# A minibinder interface on a Cellvibrionales inosine monophosphate dehydrogenase

The target is a protein annotated as an inosine monophosphate dehydrogenase from Cellvibrionales, and the sequence used may represent a single domain.

Target sequence: MLGSVDIKDHMAKNPVTISPDAPLSDAVSSILRHKISGLCVVDNNKKLLGVLSELDCLKGFMAATYNSASIGNVSDYMTTEVDVVDVHENIINVANDMMSKSQRRRPVIQDGKLIGQISCRQLLYAVEEFSSNASYA

The binding site is mainly helical and is bordered by loops. The starting binder is a minibinder of 90 residues.

Starting sequence: DEEDEEDEEAVKKFIKLLKKQPKDPEQKKMIKYIAYLFMKFIYREQNPDFDDDDEFDKEKFDLSAEEAIEFLEKNEDLLKKLMKFVMKNN

A model of the two together, with the target as the first chain:
Amino acid sequence: MLGSVDIKDHMAKNPVTISPDAPLSDAVSSILRHKISGLCVVDNNKKLLGVLSELDCLKGFMAATYNSASIGNVSDYMTTEVDVVDVHENIINVANDMMSKSQRRRPVIQDGKLIGQISCRQLLYAVEEFSSNASYA
Amino acid sequence: DEEDEEDEEAVKKFIKLLKKQPKDPEQKKMIKYIAYLFMKFIYREQNPDFDDDDEFDKEKFDLSAEEAIEFLEKNEDLLKKLMKFVMKNN
């Protein structure tokens, strides 16, 4: 194998995280400060509890405003049904599944804990490199 | 036509409710942050090659809560598009 198909070799290893108990404003501040579009929500043991996107924040704030409700915490607005990558999965299958679902990113899990995040762009580069080397080498 | 008028009414209602919100520090902070996120959304619409990894410089838009509401009010057409998109996705 000329190129690596190991998820660990292609993932971002330091995803920005937040507690489910944090105020929503802290999440939006983190998104803006880190210049990113979303956060992984974890507990104290790095177990992934959900993800929170810019859109989730906007949706939550709009809904609270329309209902004259208090703005709540991350757990009130996070998406809990999250497609994840187990670190041992085949990178080609992950890339195909993400593209078929139009997903741009997935959290990477090892032993029940968040260890990284993989983007569709990172996967496409890895698949392209692998396919090119495998065809000629 | 009728759906477009309902969307316009929804946008105006949202802005009206923002103007009526209590002015505690947490709500003021969220209004400002949401306006910054909305500015980022507008930037993406105007720059179709924008990637999530591209940086949006929020420091260009240092707004008070009142100025943030005025910005949203001046951009009702784009706010309508965002709210329609957000509400459709549950």
């Amino acid at each position: 194998m000329l190129g690596s198909v190991d998820i660990k070799d292609h993932m971002a290893k330091n995803p920005v995280t937040i507690s489910p108990d944090a105020p929503l404003s802290d999440a939006v501040s983190s998104i803006l400060r880190h210049k990113i579009s979303g956060l992984c929500v974890v507990d104290n043991n790095k177990k992934l509890l959900g993800v929170l996107s810019e859109l989730d924040c906007l949706k939550g704030f709009m809904a609270a405003t329309y209902n004259s409700a208090s703005i709540g915490n991350v757990s009130d607005y996070m998406t809990t049904e999250v497609d994840v990558v187990d670190v041992h999965e085949n990178i080609i299958n992950v890339a195909n599944d993400m593209m078929s679902k139009s997903q741009r990113r997935r959290p990477v899990i090892q032993d029940g804990k968040l260890i990284g995040q993989i983007s569709c762009r990172q996967l496409l580069y890895a698949v392209e490199e692998f396919s090119s080397n495998a065809s000629y080498a | 036509d009728e759906e477009d008028e309902e969307d316009e009414e929804a946008v105006k209602k949202f802005i009206k409710l923002l103007k009526k919100q209590p002015k505690d520090p947490e709500q003021k902070k969220m209004i400002k942050y949401i306006a910054y996120l909305f500015m980022k959304f507008i930037y993406r619409e105007q720059n179709p090659d924008f990637d999530d990894d591209d940086e949006f410089d929020k420091e260009k838009f240092d707004l008070s809560a009142e100025e943030a509401i005025e910005f949203l009010e001046k951009n009702e057409d784009l706010l309508k598009k965002l709210m329609k998109f957000v509400m459709k996705n549950n």

One target helix contributes Val28 and Leu32 to the site, and another Glu54, Leu58, Phe61, Met62 and Tyr66, while Lys35, Arg105 and Arg121 supply positive charge. All structures and outcomes described here are computed, and none has been checked by experiment. Mutations are always in the binder, and each design is compared with the template, the best design up to that point.

## The surface around target Leu32

The first design mutates lysine 58 to tyrosine and is predicted to bind better. Both side chains lie against target Leu32 from a binder loop, but an aromatic ring probably covers this hydrophobic residue better than a flexible, charged chain does. Binder Asp52 loses its contact with target Ser37. This design becomes the template.

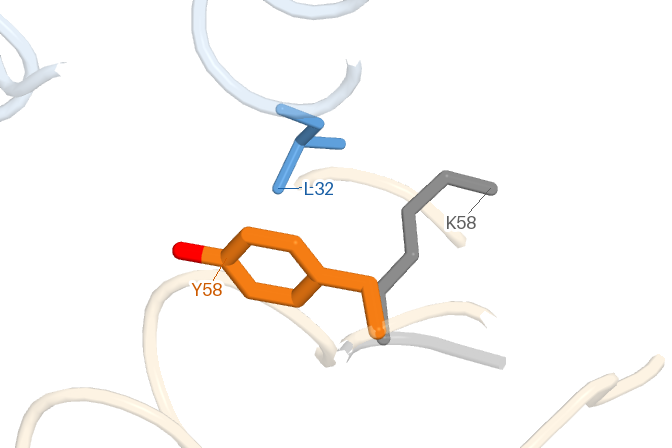
Lysine 58 to tyrosine beside target Leu32, with the old side chain in gray, the new one in orange and the target in blue. In every panel, a dashed line is a polar contact in that particular model; the description keeps to bonds found in a majority of the models.

Mutating tyrosine 33 to tryptophan, isoleucine 34 to valine and phenylalanine 56 to tyrosine is expected to reduce affinity. In binder helix 2, Trp33 leaves target Ser25 and Ser29 for Glu54, Cys57 and Leu58, while binder Leu37 loses target Val28. Val34 keeps the isoleucine's partners, and Tyr56 in the loop makes no lasting contact. The larger ring may crowd its neighbours, although its effect is not isolated.

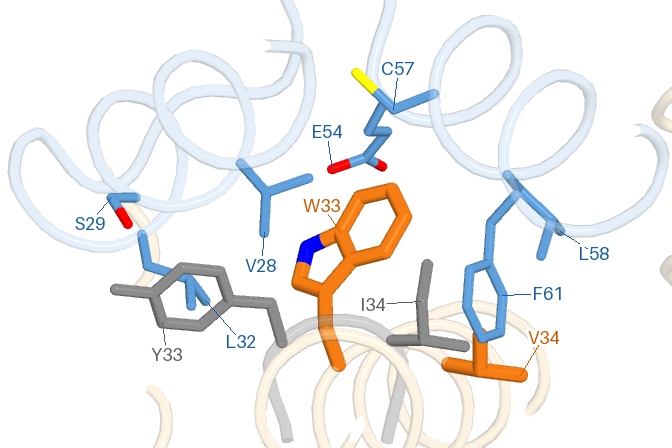
Tyrosine 33 to tryptophan and isoleucine 34 to valine, with target Val28, Leu32, Leu58 and Phe61.

## The patch from target Phe61 to Tyr66

With glutamine 21 to lysine, methionine 30 to phenylalanine and methionine 83 to tyrosine, the predicted effect is strongly negative. Lys21, in a loop, makes no stable contact, and Phe30 in helix 2 loses target Leu24. Tyr83 in helix 4 keeps target Met62 but loses Tyr66. So do Phe14 and Leu17 in binder helix 1, and the backbone hydrogen bond from binder Ala10 to Tyr66 breaks, suggesting that the whole patch is disturbed.

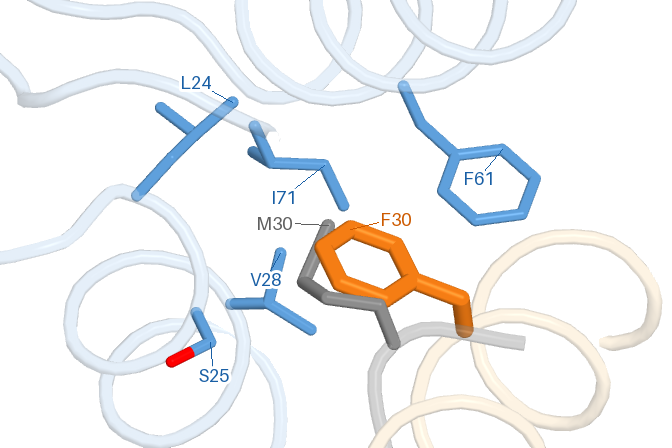
Methionine 30 to phenylalanine among target Leu24, Ser25, Val28, Phe61 and Ile71.

A design combining glutamine 21 to histidine, methionine 30 to threonine and isoleucine 31 to tyrosine is predicted to bind much worse. Short, polar Thr30 cannot reach target Leu24, Val28 or Ile71, which probably leaves a hydrophobic pocket underfilled. Neighbouring Tyr31 meets target Phe61, but His21 finds no partner and helix 1 again loses contacts with target Tyr66.

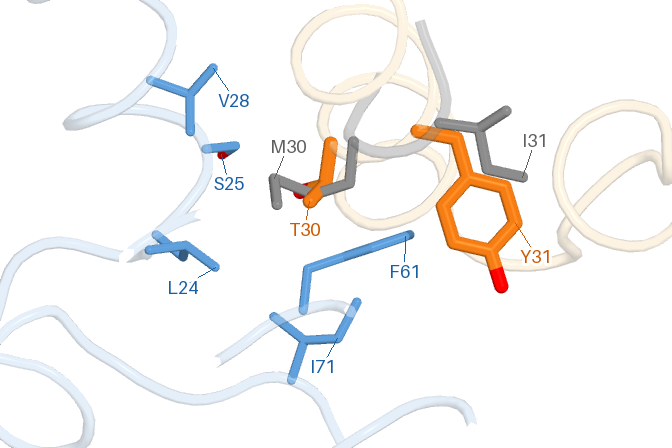
Methionine 30 to threonine and isoleucine 31 to tyrosine near target Leu24, Val28, Phe61 and Ile71.

Changing phenylalanine 14 to tyrosine, isoleucine 31 to valine and aspartate 54 to phenylalanine is expected to reduce affinity sharply. Binder Phe14 spans target Phe61, Met62, Thr65 and Tyr66, whereas Tyr14 loses the aromatic partners, perhaps because its hydroxyl is hard to bury. Val31 no longer grazes the target, and Phe54 forfeits a loop salt bridge to target Arg121.

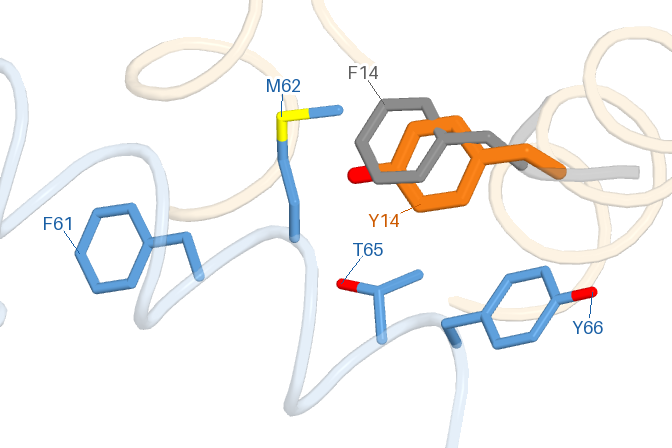
Phenylalanine 14 to tyrosine against target Phe61, Met62, Thr65 and Tyr66.

For valine 11 to alanine, phenylalanine 14 to methionine and methionine 83 to threonine, the predicted effect is negative. Ala11 gives up a marginal contact with target Tyr66, Met14 loses target Phe61, and Thr83 only brushes target Met62. Binder Leu82 and Met87 gain contacts nearby, but these apparently do not compensate for the smaller side chains.

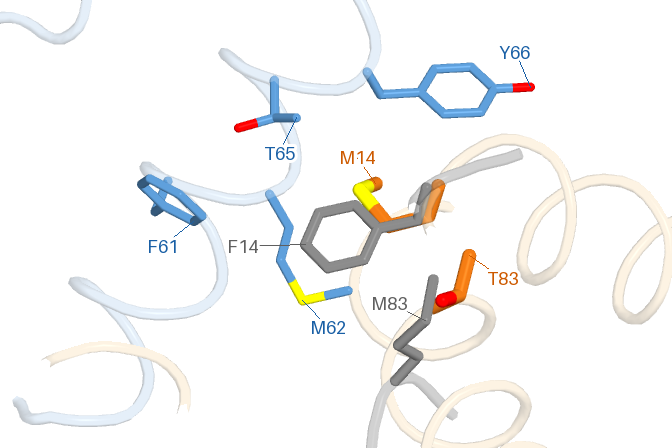
Phenylalanine 14 to methionine and methionine 83 to threonine around target Phe61, Met62, Thr65 and Tyr66.

## The polar rim and the flanking helices

The design carrying leucine 17 to phenylalanine, glutamate 26 to arginine and arginine 44 to proline is predicted to bind far worse. No reliable binding mode emerges, so only the old contacts can be described. Leu17 rests on target Thr65 and Tyr66, Glu26 hydrogen-bonds to target Ser25, and Arg44 pairs with target Glu54. Proline cannot form that salt bridge and may also distort helix 2.

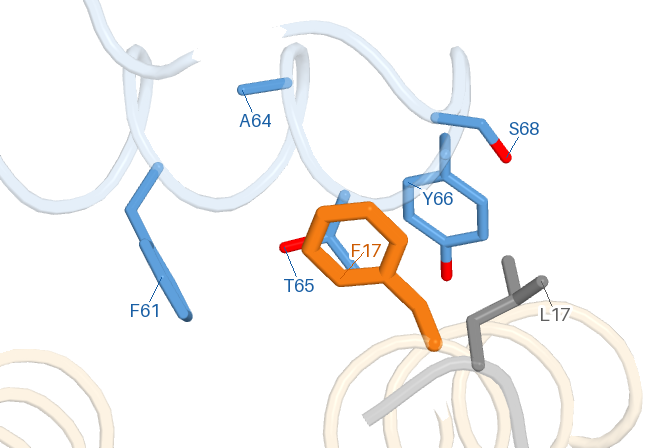
Leucine 17 to phenylalanine near target Phe61, Thr65 and Tyr66, with the variant laid onto the template's pose.

A large loss of affinity is expected from leucine 17 to proline, glutamate 26 to serine and aspartate 53 to phenylalanine. Pro17 keeps target Thr65 but not Tyr66, and binder Phe14 loses target Phe61 and Tyr66, consistent with proline disrupting helix 1. Ser26 loses the hydrogen bond to target Ser25. In the loop, Phe53 trades a salt bridge with target Arg105 for contact with Ser119 and Arg121, a polar setting for a phenyl ring.

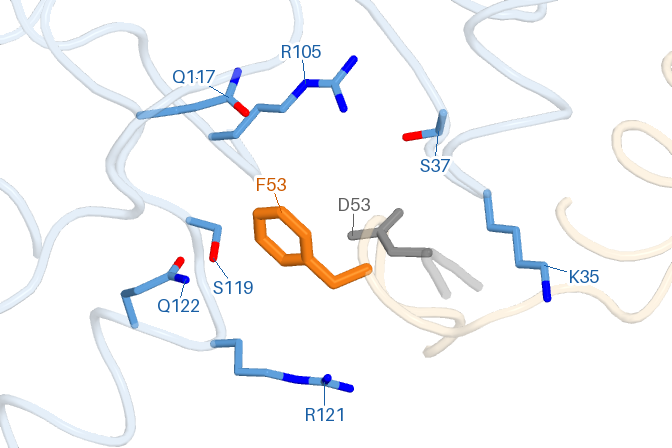
Aspartate 53 to phenylalanine near target Arg105, Ser119 and Arg121.

Glutamine 21 to tyrosine, valine 86 to tryptophan and asparagine 90 to glutamate together have a negative predicted effect. Tyr21 remains peripheral, Trp86 adds target Leu55, and terminal Glu90 replaces a hydrogen bond to target Lys59 with a salt bridge. However, binder Phe85 loses Leu55, and binder Phe14 and Met83 lose target Tyr66. The bulky tryptophan may displace helix 4, gaining contact at its neighbours' expense.

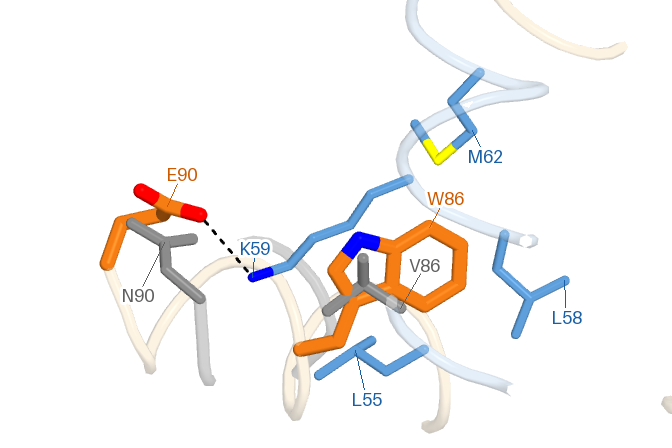
Valine 86 to tryptophan and asparagine 90 to glutamate, with target Leu55, Leu58, Lys59 and Met62.

## The hydrophobic face of the site

Mutating methionine 30 to isoleucine, tyrosine 33 to arginine and leucine 37 to phenylalanine is expected to reduce affinity greatly. The complex cannot be modelled with confidence. In the template all three helix 2 residues touch target Val28, so introducing a branched chain, a charge and extra bulk together plausibly spoils the fit.

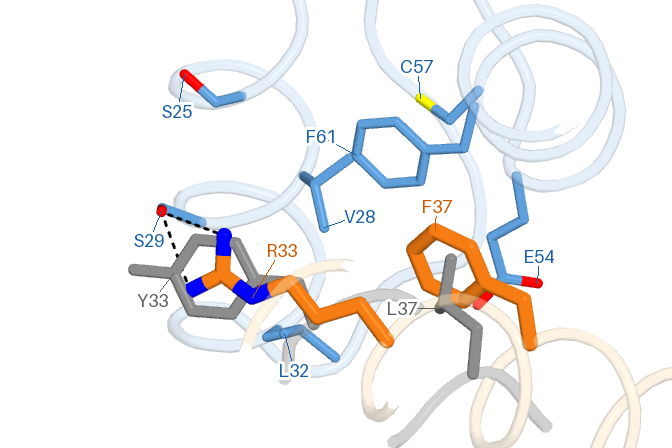
Leucine 37 to phenylalanine and tyrosine 33 to arginine near target Val28, Leu32 and Glu54.

With leucine 18 to glutamate, glutamine 21 to phenylalanine and methionine 83 to phenylalanine, the design is predicted to bind much worse. Charged Glu18 in helix 1 abandons the leucine's contact with target Phe61, and Phe21 finds no partner. Phe83, like Tyr83 earlier, keeps target Met62 but loses Tyr66, as does binder Phe14. A rigid ring may fit here less readily than methionine, though neither is tested alone.

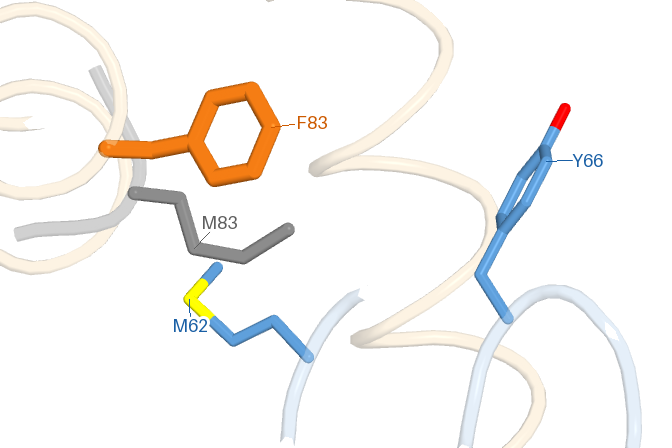
Methionine 83 to phenylalanine beside target Met62 and Tyr66.

Tyrosine 33 to phenylalanine alone is predicted to leave binding essentially unchanged. The ring keeps target Val28 and Leu32 and exchanges Ser25 and Ser29 for Glu54 and Cys57. Binder Lys29 gains a hydrogen bond to Ser29, while binder Leu37 loses Val28. The hydroxyl appears dispensable, and the template is retained.

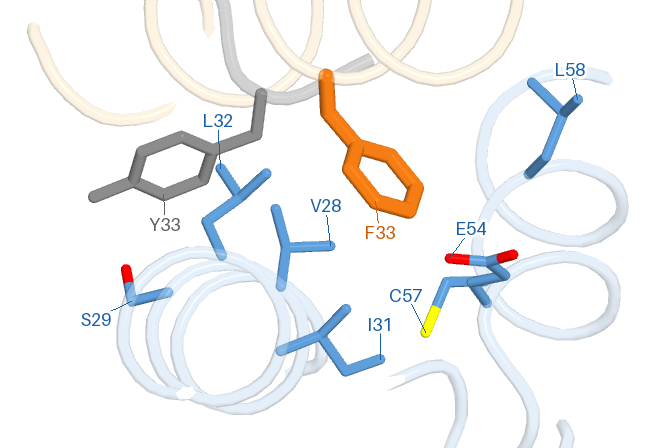
Tyrosine 33 to phenylalanine among target Val28, Ser29, Leu32, Glu54 and Cys57.

On its own, methionine 30 to phenylalanine has a negative predicted effect. The ring meets the same target residues as the methionine, including Leu24, Phe61 and Ile71. Elsewhere, binder Glu26 loses target Ser25 and binder Leu82 loses target Leu58, while binder Ile31 and Phe38 gain contacts. These mixed shifts do not clearly explain the result.

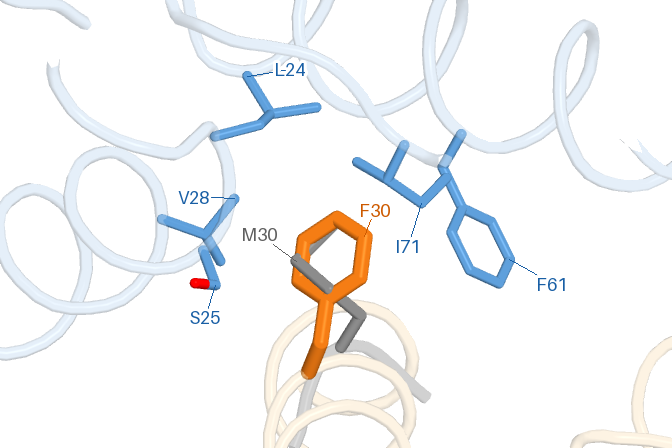
Methionine 30 to phenylalanine with target Leu24, Ser25, Val28, Phe61 and Ile71.

The combination of glutamine 21 to asparagine, isoleucine 34 to leucine and tyrosine 58 to phenylalanine is predicted to bind far worse. Asn21 loses a slight contact with target Thr65, Leu34 keeps target Phe61 but loses Leu58, and Phe58 stays against target Leu32. Side-chain shape at position 34 may matter, but such modest changes hardly account for so large an effect.

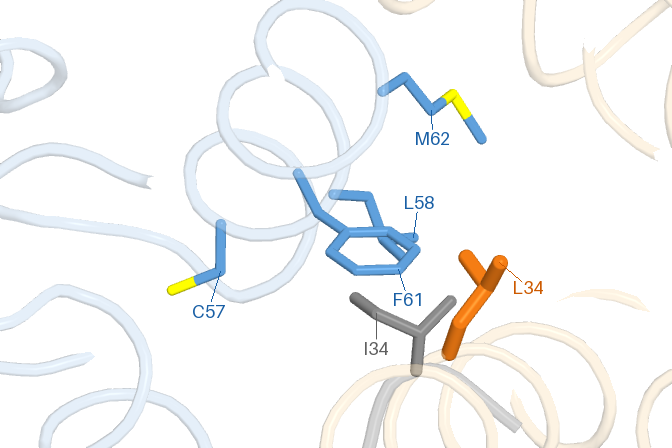
Isoleucine 34 to leucine near target Cys57, Leu58, Phe61 and Met62.

Tyrosine 33 to glycine, isoleucine 34 to methionine and aspartate 51 to tyrosine are together expected to enhance affinity. Gly33 makes only faint contact, but Met34 adds target Val28 and Cys57 to Leu58 and Phe61, probably by extending into space the tyrosine vacates. Tyr51 in the loop gives up a salt bridge with target Arg121, while binder Lys29 gains one with target Asp26. No single mutation can be credited, and all three pass into the new template.

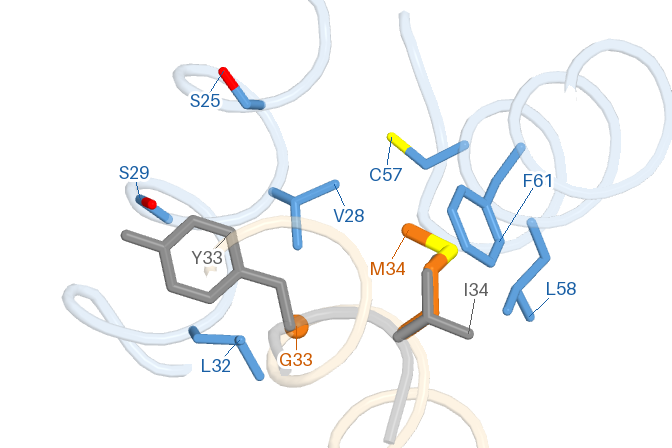
Isoleucine 34 to methionine and tyrosine 33 to glycine, with target Val28, Leu32, Cys57, Leu58 and Phe61.

The predicted effect of valine 86 to isoleucine is neutral. The slightly longer side chain in helix 4 adds target Leu58 and Met62 to its contact with Lys59. Valine reaches these residues in other models, so the gain may be marginal. The template keeps valine.

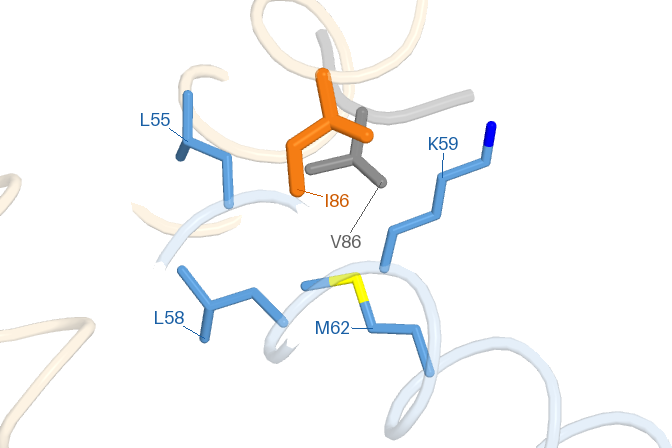
Valine 86 to isoleucine beside target Leu55, Leu58, Lys59 and Met62.

A design with methionine 30 to phenylalanine, glycine 33 to phenylalanine and leucine 37 to valine is predicted to bind better. Phe30 keeps the methionine's partners, and Phe33 spans target Val28, Leu32, Glu54, Cys57 and Leu58. Val37 withdraws from Val28 and Leu32, plausibly making room for that ring. Binder Lys29 exchanges its salt bridge for hydrogen bonds to target Ser25 and Ser29. Since Phe30 alone is unfavourable in the earlier template, its value seems to depend on its neighbours. This design becomes the template.

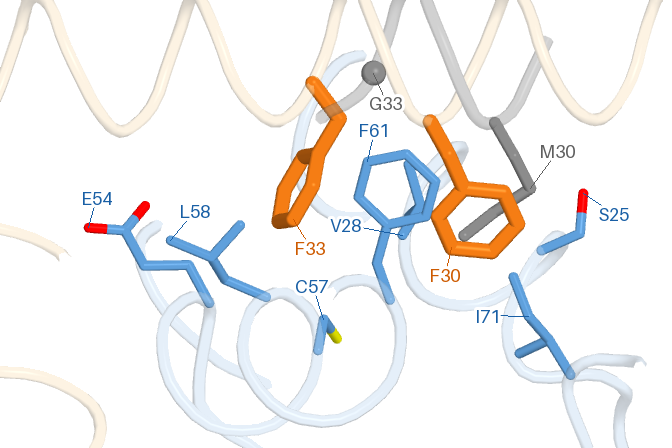
Methionine 30 and glycine 33, each to phenylalanine, with target Val28, Glu54, Cys57, Leu58, Phe61 and Ile71.

Mutating phenylalanine 30 to leucine, isoleucine 31 to tryptophan and valine 86 to alanine is expected to reduce affinity substantially. Leu30 retains only target Phe61, Trp31 makes no lasting contact, and Ala86 loses target Lys59 and Met62 and scarcely reaches Leu58. Shrinking positions 30 and 86 probably loosens the fit of helices 2 and 4 at once.

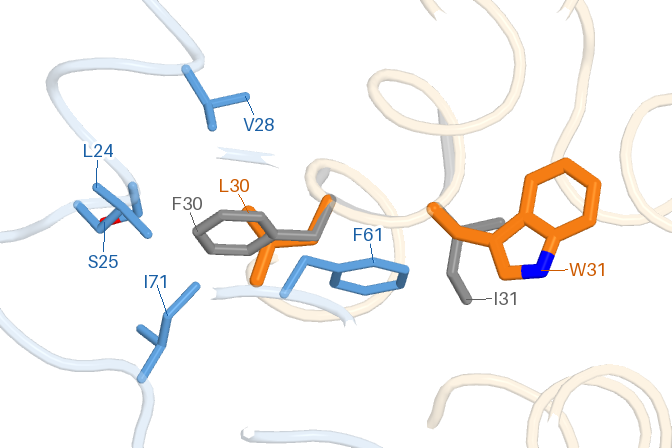
Phenylalanine 30 to leucine and isoleucine 31 to tryptophan near target Leu24, Val28, Phe61 and Ile71.

## The interface as a whole

The best design carries Phe30, Phe33, Met34, Val37, Tyr51 and Tyr58. It is predicted to bind far better than the starting binder, and its interface is modelled with confidence.

Final sequence: DEEDEEDEEAVKKFIKLLKKQPKDPEQKKFIKFMAYVFMKFIYREQNPDFYDDDEFDYEKFDLSAEEAIEFLEKNEDLLKKLMKFVMKNN

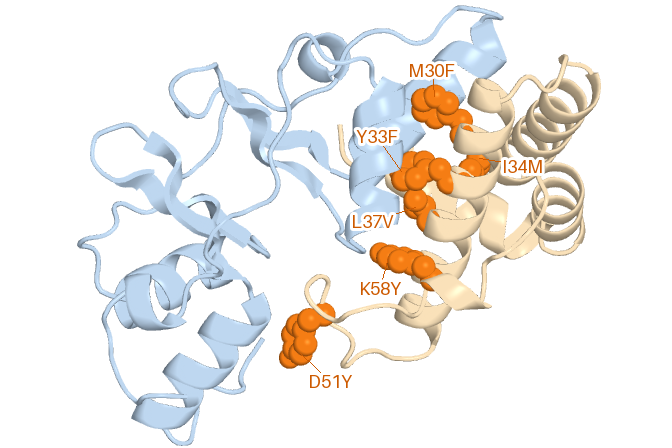
The final complex, with the target in pale blue, the binder in pale orange and side chains that differ from the start as orange spheres.

The predictions favour a hydrophobic face on binder helix 2 whose side chains are sized to suit one another. Position 30 should reach target Leu24, Val28, Phe61 and Ile71, as methionine and phenylalanine can. Phenylalanine there performs best alongside Phe33, flexible Met34 and compact Val37, which together cover the surface from target Val28 to Leu58. In the loop, tyrosine is favoured over lysine at position 58.

On the flanks, the models favour retaining binder Phe14, Leu17, Leu18 and Met83 around target Phe61, Met62, Thr65 and Tyr66, with valine or isoleucine at position 86. Every design that loses the hydrogen bond from binder Ala10 to target Tyr66 is predicted to bind worse. Charged residues suit the rim, where binder Lys40, Asp54 and Glu59 pair with target Glu54, Arg121 and Lys35, respectively.

The features to avoid are inferred mostly from combined mutations. They are proline in the contacting helices, new charges on the hydrophobic face, shorter side chains at positions 30, 83 and 86, and aromatic bulk at 83 or 86.